# Shaping a minibinder for a SnoaL-like protein

Let's begin with an arginine. Long and positively charged, it sits on a target helix among alanines, an isoleucine, a histidine and a serine. That helix and a neighbouring strand form our site, on a SnoaL-like protein from Oryzihumus.

Here is the target: MAQHQQTIIPPRTFDLQGFTAAVRAKDADRWSDYFDEDAEWLEFRHDQPPSHPHRMQGNIAIHAGLRSVCAGDYGMEVEDTAMSGPNVWFRLVLTRPDGSRVLEHVHLAVADNGLIHRQTDIEAWDLT

And here is our starting minibinder, 63 residues long: VTLTAKRYRLREPDEDVEYLVVTWDAETGEPVQLFVIGRNGTSIPFSLDAEDWERLRELVEPL

Predicted complex (target, then binder):
Amino acid sequence: MAQHQQTIIPPRTFDLQGFTAAVRAKDADRWSDYFDEDAEWLEFRHDQPPSHPHRMQGNIAIHAGLRSVCAGDYGMEVEDTAMSGPNVWFRLVLTRPDGSRVLEHVHLAVADNGLIHRQTDIEAWDLT
Amino acid sequence: VTLTAKRYRLREPDEDVEYLVVTWDAETGEPVQLFVIGRNGTSIPFSLDAEDWERLRELVEPL
Repeated sequence: MAQHQQTIIPPRTFDLQGFTAAVRAKDADRWSDYFDEDAEWLEFRHDQPPSHPHRMQGNIAIHAGLRSVCAGDYGMEVEDTAMSGPNVWFRLVLTRPDGSRVLEHVHLAVADNGLIHRQTDIEAWDLT
Repeated sequence: VTLTAKRYRLREPDEDVEYLVVTWDAETGEPVQLFVIGRNGTSIPFSLDAEDWERLRELVEPL
């Protein structure tokens, strides 16, 4: 009977291994699927004051940006991951063919559905 | 700047283009970028201003 549907779906945990695999593979579609539909990506860029960060609102914008970055010639690596409850931290390392690097300290805030609801980055760049 | 985005498709299908994404400055309502999403998984960004958008909007429809 309908009322016996007692399935309590536990909160989903964040798939850190799948996420980092998608990043390292430059798989923009799989990477973007970890973001909630209404997720935001806030960036504190190296050439902008912290009072004026860059923000992408919604998965559509995030997905398009990830496809663009993943189409570039950057090598991508994830370092020093940590997870505690709904929080994930790591260093994202982008390496250009000439060896110059972009480092990003990343914080992910994960929602109860196991998807990222907010990403915050702080960038540092090699300027060669 | 805060960017939002919407998806569009070409009214006349293209062999290489799956769909388009236009981003907007959320405060001004001005268009900012066009991403051309290829069927091969690529995303090619272009700057997009209001004049460009007025021409583009006749060629696309919302998804």

Every structure and binding outcome you'll see is computed, and none is measured.

Our arginine is the target's R67. The binder's first strand pairs, backbone to backbone, with the target's P53, R55 and Q57, while side chains from four binder strands cover the helix from I60 to S68. A script picks the mutations, always in the binder, and we compare each variant with the working design, the best one so far.

## 1. T2L, L3H and F35K

We try T2L, L3H and F35K together, and predicted binding drops sharply. Originally, T2 leans on the target's R55, L3 makes backbone hydrogen bonds with R55 and Q57, and F35 covers A64 and S68. The variant has no reliable placement, so we can't inspect new contacts or single out a culprit. We keep the starting design.

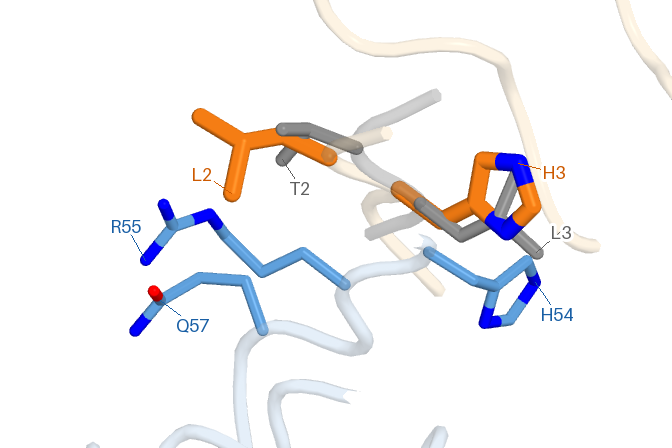
L3H and T2L, overlaid on the earlier pose near H54, R55 and Q57, with old side chains gray, new ones orange and target residues blue. Dashes in these pictures mark polar contacts in a single prediction; a bond that most other predictions lack is treated as absent in the text.

## 2. A5I

Introduced into this binder, A5I is a large setback for predicted binding, and we discard it. Alanine's methyl group rests against the target's I60 and A61; with isoleucine, no convincing complex emerges. Both are hydrophobic, so the likely trouble is finding room for a branched side chain.

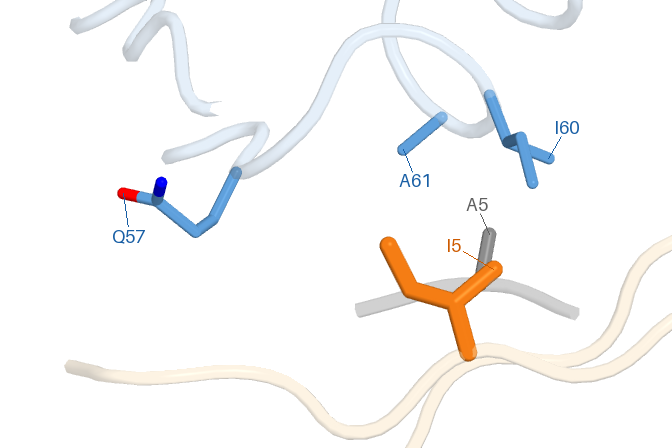
A5I beside the target's Q57, I60 and A61.

## 3. R7E

R7E comes out as strongly affinity-reducing in the prediction. The binder's arginine lies against the target's I60, and with glutamate the docking becomes uncertain. Glutamate is shorter and oppositely charged, and either difference could matter. R7 stays.

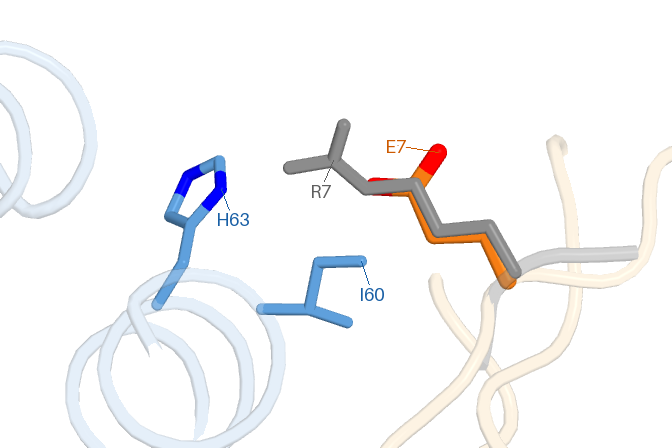
R7E with the target's I60 and H63.

## 4. L3D

Try L3D, and modelled binding falls steeply. Leucine's backbone pairs with the target's R55 and Q57, whereas the aspartate variant finds no dependable position. How can a side chain upset backbone bonds? Aspartate is a poor strand former and is costly to shield from water, so it may undermine the pairing. We keep leucine.

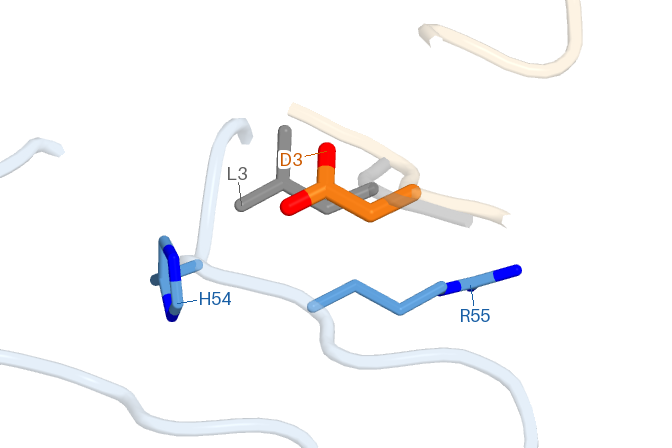
L3D next to the target's H54 and R55.

## 5. P45M

P45M is an improvement for predicted binding, and it enters the working design. Proline sits against the target's S68, yet methionine only grazes it. Elsewhere, the binder's F35 reaches G65 and its G41 backbone hydrogen-bonds to R67. Meanwhile, binder I37 loses R67, and S43 loses both S68 and its hydrogen bond to A64.

This exchange doesn't clearly explain the gain. Perhaps removing proline, which lacks a backbone NH, lets the fourth strand settle better.

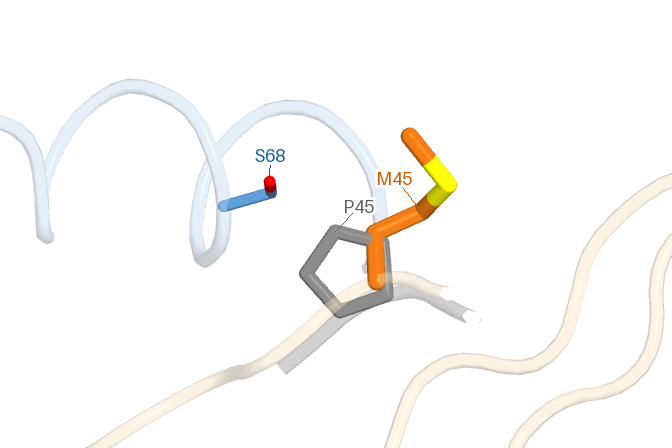
P45M beside the target's S68.

## 6. V21I

The computed verdict on V21I is strongly affinity-enhancing, so we carry it forward. Valine touches the target's I60 and A64, while isoleucine concentrates on A64. Around it, binder R7 gains a hydrogen bond to H63 and I37 returns to R67, though V1 lets go of P53 and F35 of G65.

Isoleucine adds just one carbon and keeps valine's strand-friendly branching. It plausibly fills the space over the small A64 better, helping to seat its neighbours.

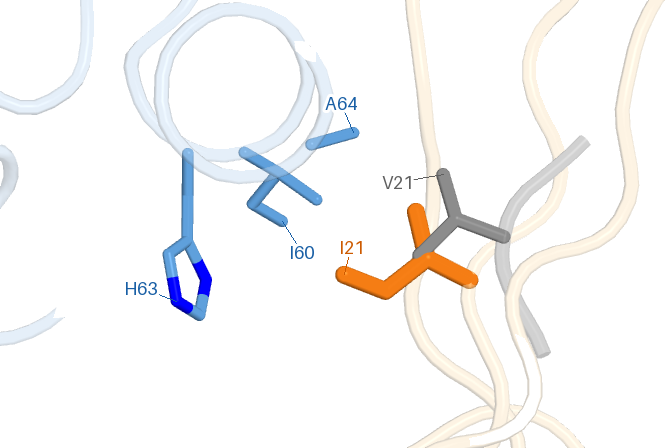
V21I among the target's I60, H63 and A64.

## 7. R7D

With R7D, predicted binding plunges. The arginine now both contacts the target's I60 and hydrogen-bonds to H63, and replacing it with aspartate leaves no credible arrangement. As with glutamate, a shorter, acidic side chain seems unable to stand in. We hold on to R7.

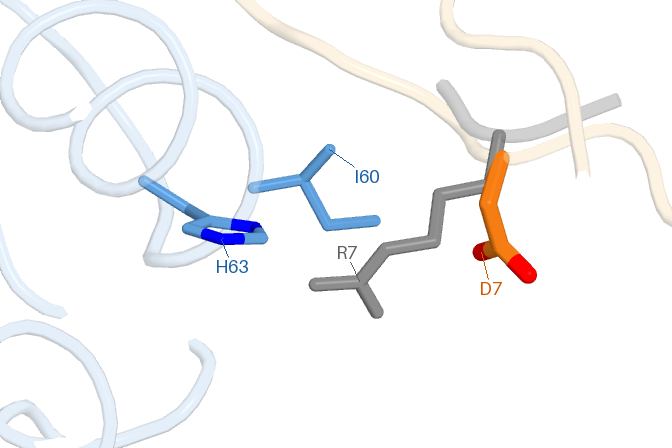
R7D overlaid on the earlier pose, with the target's I60 and H63.

## 8. T42S

T42S is a neutral change for modelled binding. Threonine and serine each just brush the target's R67, so threonine's extra methyl group apparently contributes little. The working design is unchanged.

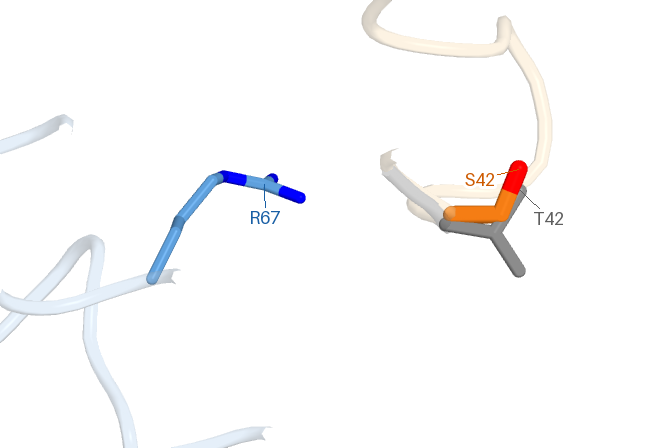
T42S near the target's R67.

## 9. R7K, I21E and T23Y

Together, R7K, I21E and T23Y are predicted to reduce affinity greatly, and we drop all three. Beforehand, R7 engages the target's I60 and H63, I21 covers A64, and T23 skims A64. Afterwards, the binder's position is unresolved. Glutamate could put a charge against a nonpolar patch, tyrosine could crowd it, and lysine lacks arginine's branched hydrogen-bonding head. We can't separate these effects.

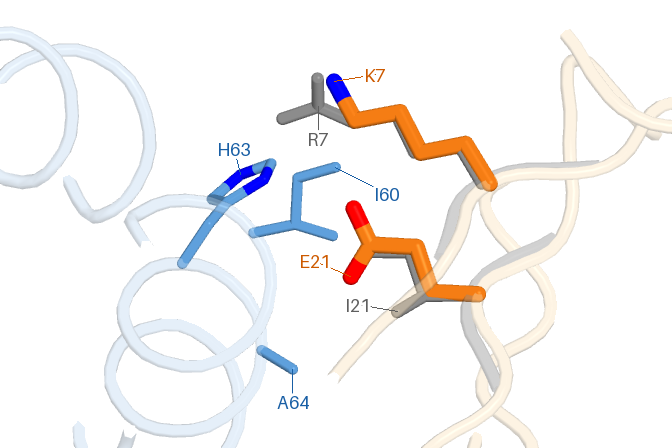
R7K and I21E overlaid on the earlier pose, with the target's I60, H63 and A64.

## 10. L3M, A5Y and I21V

We try L3M, A5Y and I21V, and computed binding is far weaker. In the working design, L3 rests on the target's H54 alongside its strand pairing, A5 meets I60 and A61, and I21 meets A64. The variant gives no trustworthy complex. Crowding by tyrosine would echo A5I, but I21V also undoes an earlier gain, so blame stays open. We keep none of them.

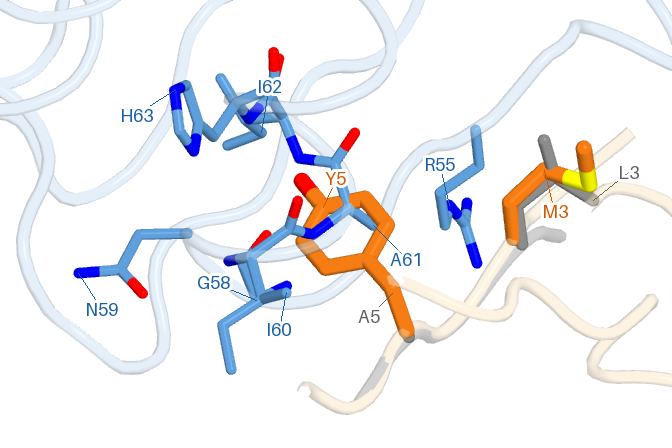
L3M and A5Y overlaid on the earlier pose, with the target's R55 and G58 through H63.

## 11. S43D

In this binder, S43D makes little difference to predicted binding. Serine hardly reaches the target's R67, while aspartate forms a salt bridge with it. Binder I21 also picks up I60, but the G41 backbone loses its hydrogen bond to R67. One polar contact may simply be paying for another, and we stay with serine.

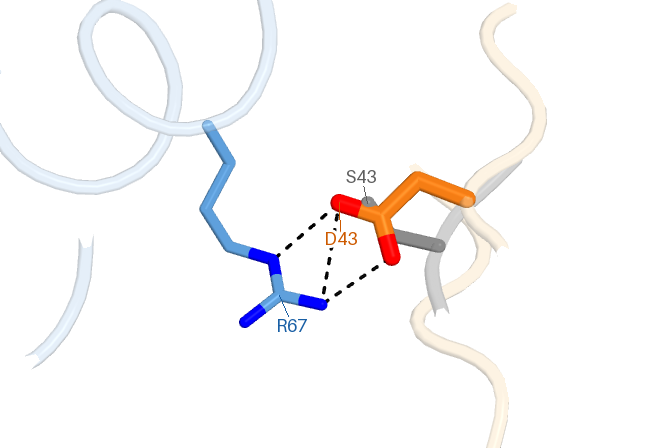
S43D with the target's R67.

## 12. L3I, A5L and I37L

The prediction marks L3I, A5L and I37L together as strongly affinity-reducing. The original residues contact the target's H54 and strand backbone, I60 and A61, and R67, respectively. Their replacements leave the docking in doubt. All remain hydrophobic, which points to shape. The enlarged position 5 is a suspect, though it isn't isolated here. We set the variant aside.

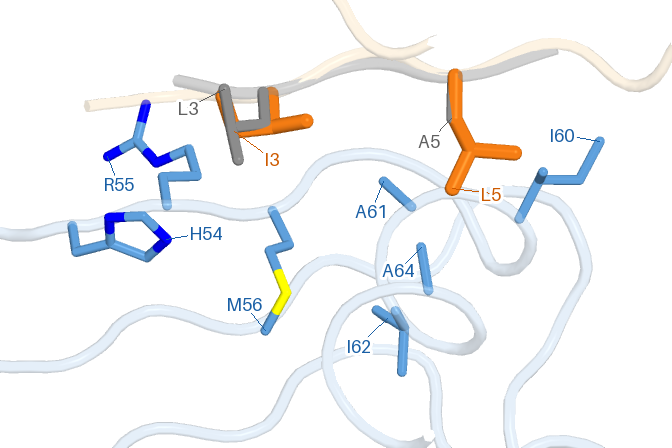
L3I and A5L overlaid on the earlier pose, with the target's H54 through M56, I60 through I62, and A64.

## 13. S43G

Try S43G, and modelled binding holds steady. Glycine, like serine, makes only glancing contact with the target's R67. The serine side chain seems dispensable at this stage, but removing it gains nothing, so it stays.

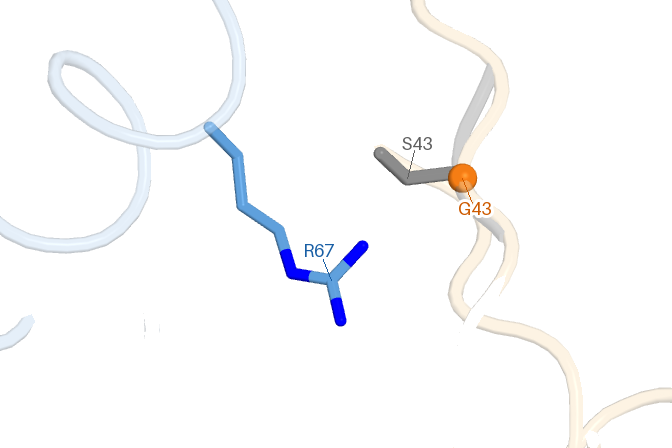
S43G near the target's R67.

## 14. E27D, F35Q and S43D

Introduced together, E27D, F35Q and S43D improve predicted binding, and all three join the working design. Position 27, in a binder loop, has no lasting target contact either way. F35 covers the target's A64 and S68; glutamine stays against A64 and hydrogen-bonds to its backbone. Binder M45 now settles onto S68. D43 again forms the salt bridge with R67, and the G41 hydrogen bond again goes.

Since S43D alone was neutral, it's tempting to credit glutamine, whose amide offers a bond that phenylalanine cannot. But F35Q isn't tested alone, so the gain belongs to the combination.

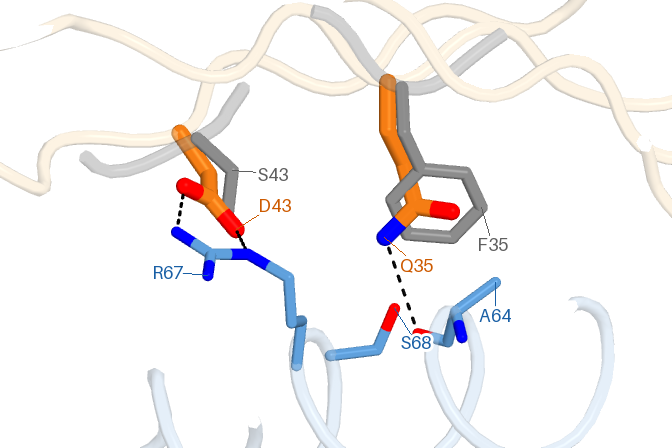
F35Q and S43D with the target's A64, R67 and S68.

## 15. I21V, D43S and M45A

For I21V, D43S and M45A, the computed effect is a large loss of affinity. Firm contact with the target's A64 fades to a light touch on I60 and A64. The salt bridge to R67 becomes a simple contact, and alanine scarcely reaches S68. Binder R7 also loses its hydrogen bond to H63.

The binder's G38 and T42 backbones gain hydrogen bonds to R67, apparently too little to offset three smaller side chains. We keep the working design.

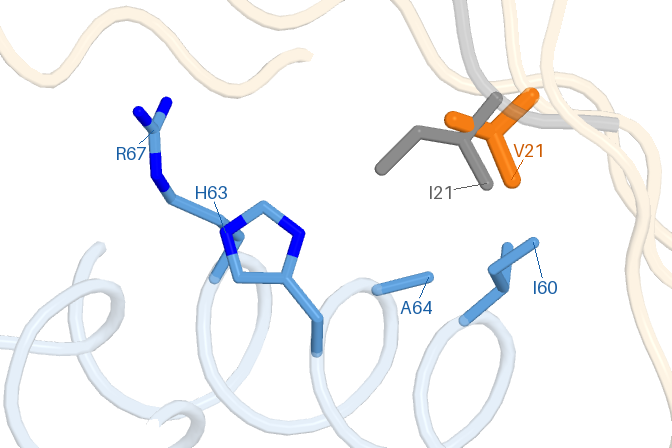
I21V with the target's I60, H63, A64 and R67.

## 16. Y19L

With Y19L, predicted binding drops a long way. Tyrosine only skirts the target's D29, H63 and R67, yet the leucine variant has no well-defined placement. Such light contacts don't explain the loss. The ring may support the binder's own sheet or neighbouring side chains. We retain Y19.

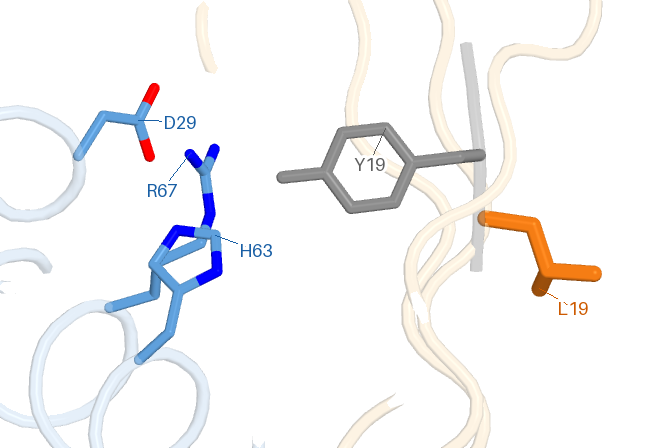
Y19L overlaid on the earlier pose, with the target's D29, H63 and R67.

## 17. A5F, K6L and I21A

A5F, K6L and I21A are jointly a major setback for modelled binding. A5 fits against the target's I60 and A61, K6 grazes I60, and I21 covers A64; the variant cannot be placed with any certainty. We may be overfilling position 5 while hollowing out position 21, though neither effect is isolated. None goes forward.

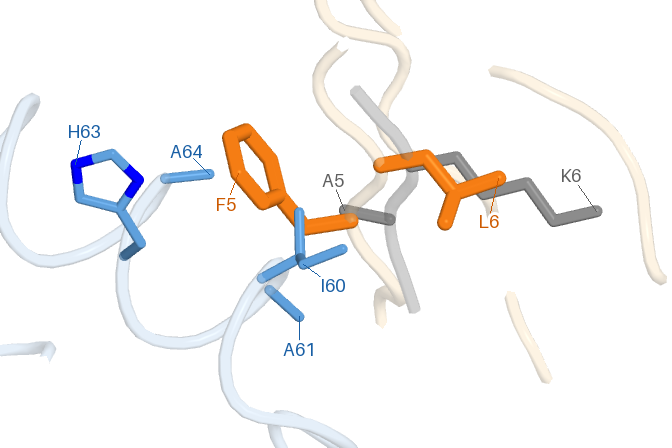
A5F and K6L overlaid on the earlier pose, with the target's I60, A61, H63 and A64.

## 18. I21V

On its own, I21V is predicted to be strongly affinity-reducing. Where isoleucine presses on the target's A64, valine only brushes I60 and A64, and binder Q35 loses its hydrogen bond to the A64 backbone. This mirrors variant 6, and suggests that I21V could account for much of the loss in variant 15. Isoleucine stays.

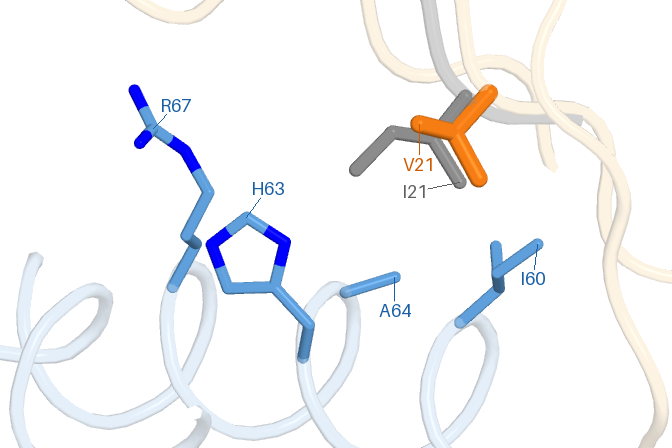
I21V among the target's I60, H63, A64 and R67.

## What this target wants

The best design overall is variant 14, carrying V21I, E27D, F35Q, S43D and P45M. It is predicted to bind far better than the start, with a confidently modelled interface.

Here is its sequence: VTLTAKRYRLREPDEDVEYLIVTWDADTGEPVQLQVIGRNGTDIMFSLDAEDWERLRELVEPL

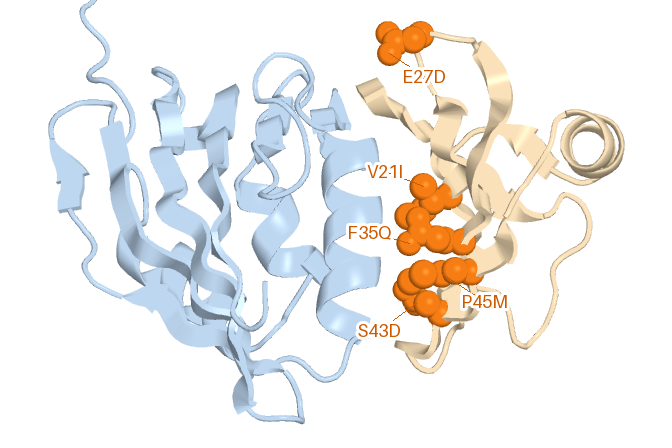
The final complex, with the target pale blue, the binder pale orange and side chains that differ from the start as orange spheres.

So what do the predictions favor? First, keep the binder's opening strand paired with the target's R55 and Q57, with V1 and L3 against H54 and T2 against R55. Position 5, facing I60 and A61, appears to need something as small as alanine, and every variant that enlarges it fares far worse.

Over the helix, the clearest preference is for isoleucine at binder position 21, covering A64. Keep arginine at position 7 to reach I60 and H63, and tyrosine at 19 despite its light contacts. Methionine is favored over proline at 45, near S68. Glutamine at 35, bonding to the A64 backbone, has support only as part of a combination.

And our opening arginine? The target's R67 has the binder's I37 against it and a salt bridge from D43, but that bridge alone brings no predicted gain, and small changes at 42 and 43 are tolerated. The things to avoid lie elsewhere: aspartate at binder position 3, acidic residues at 7, bulk at 5 and a smaller side chain at 21.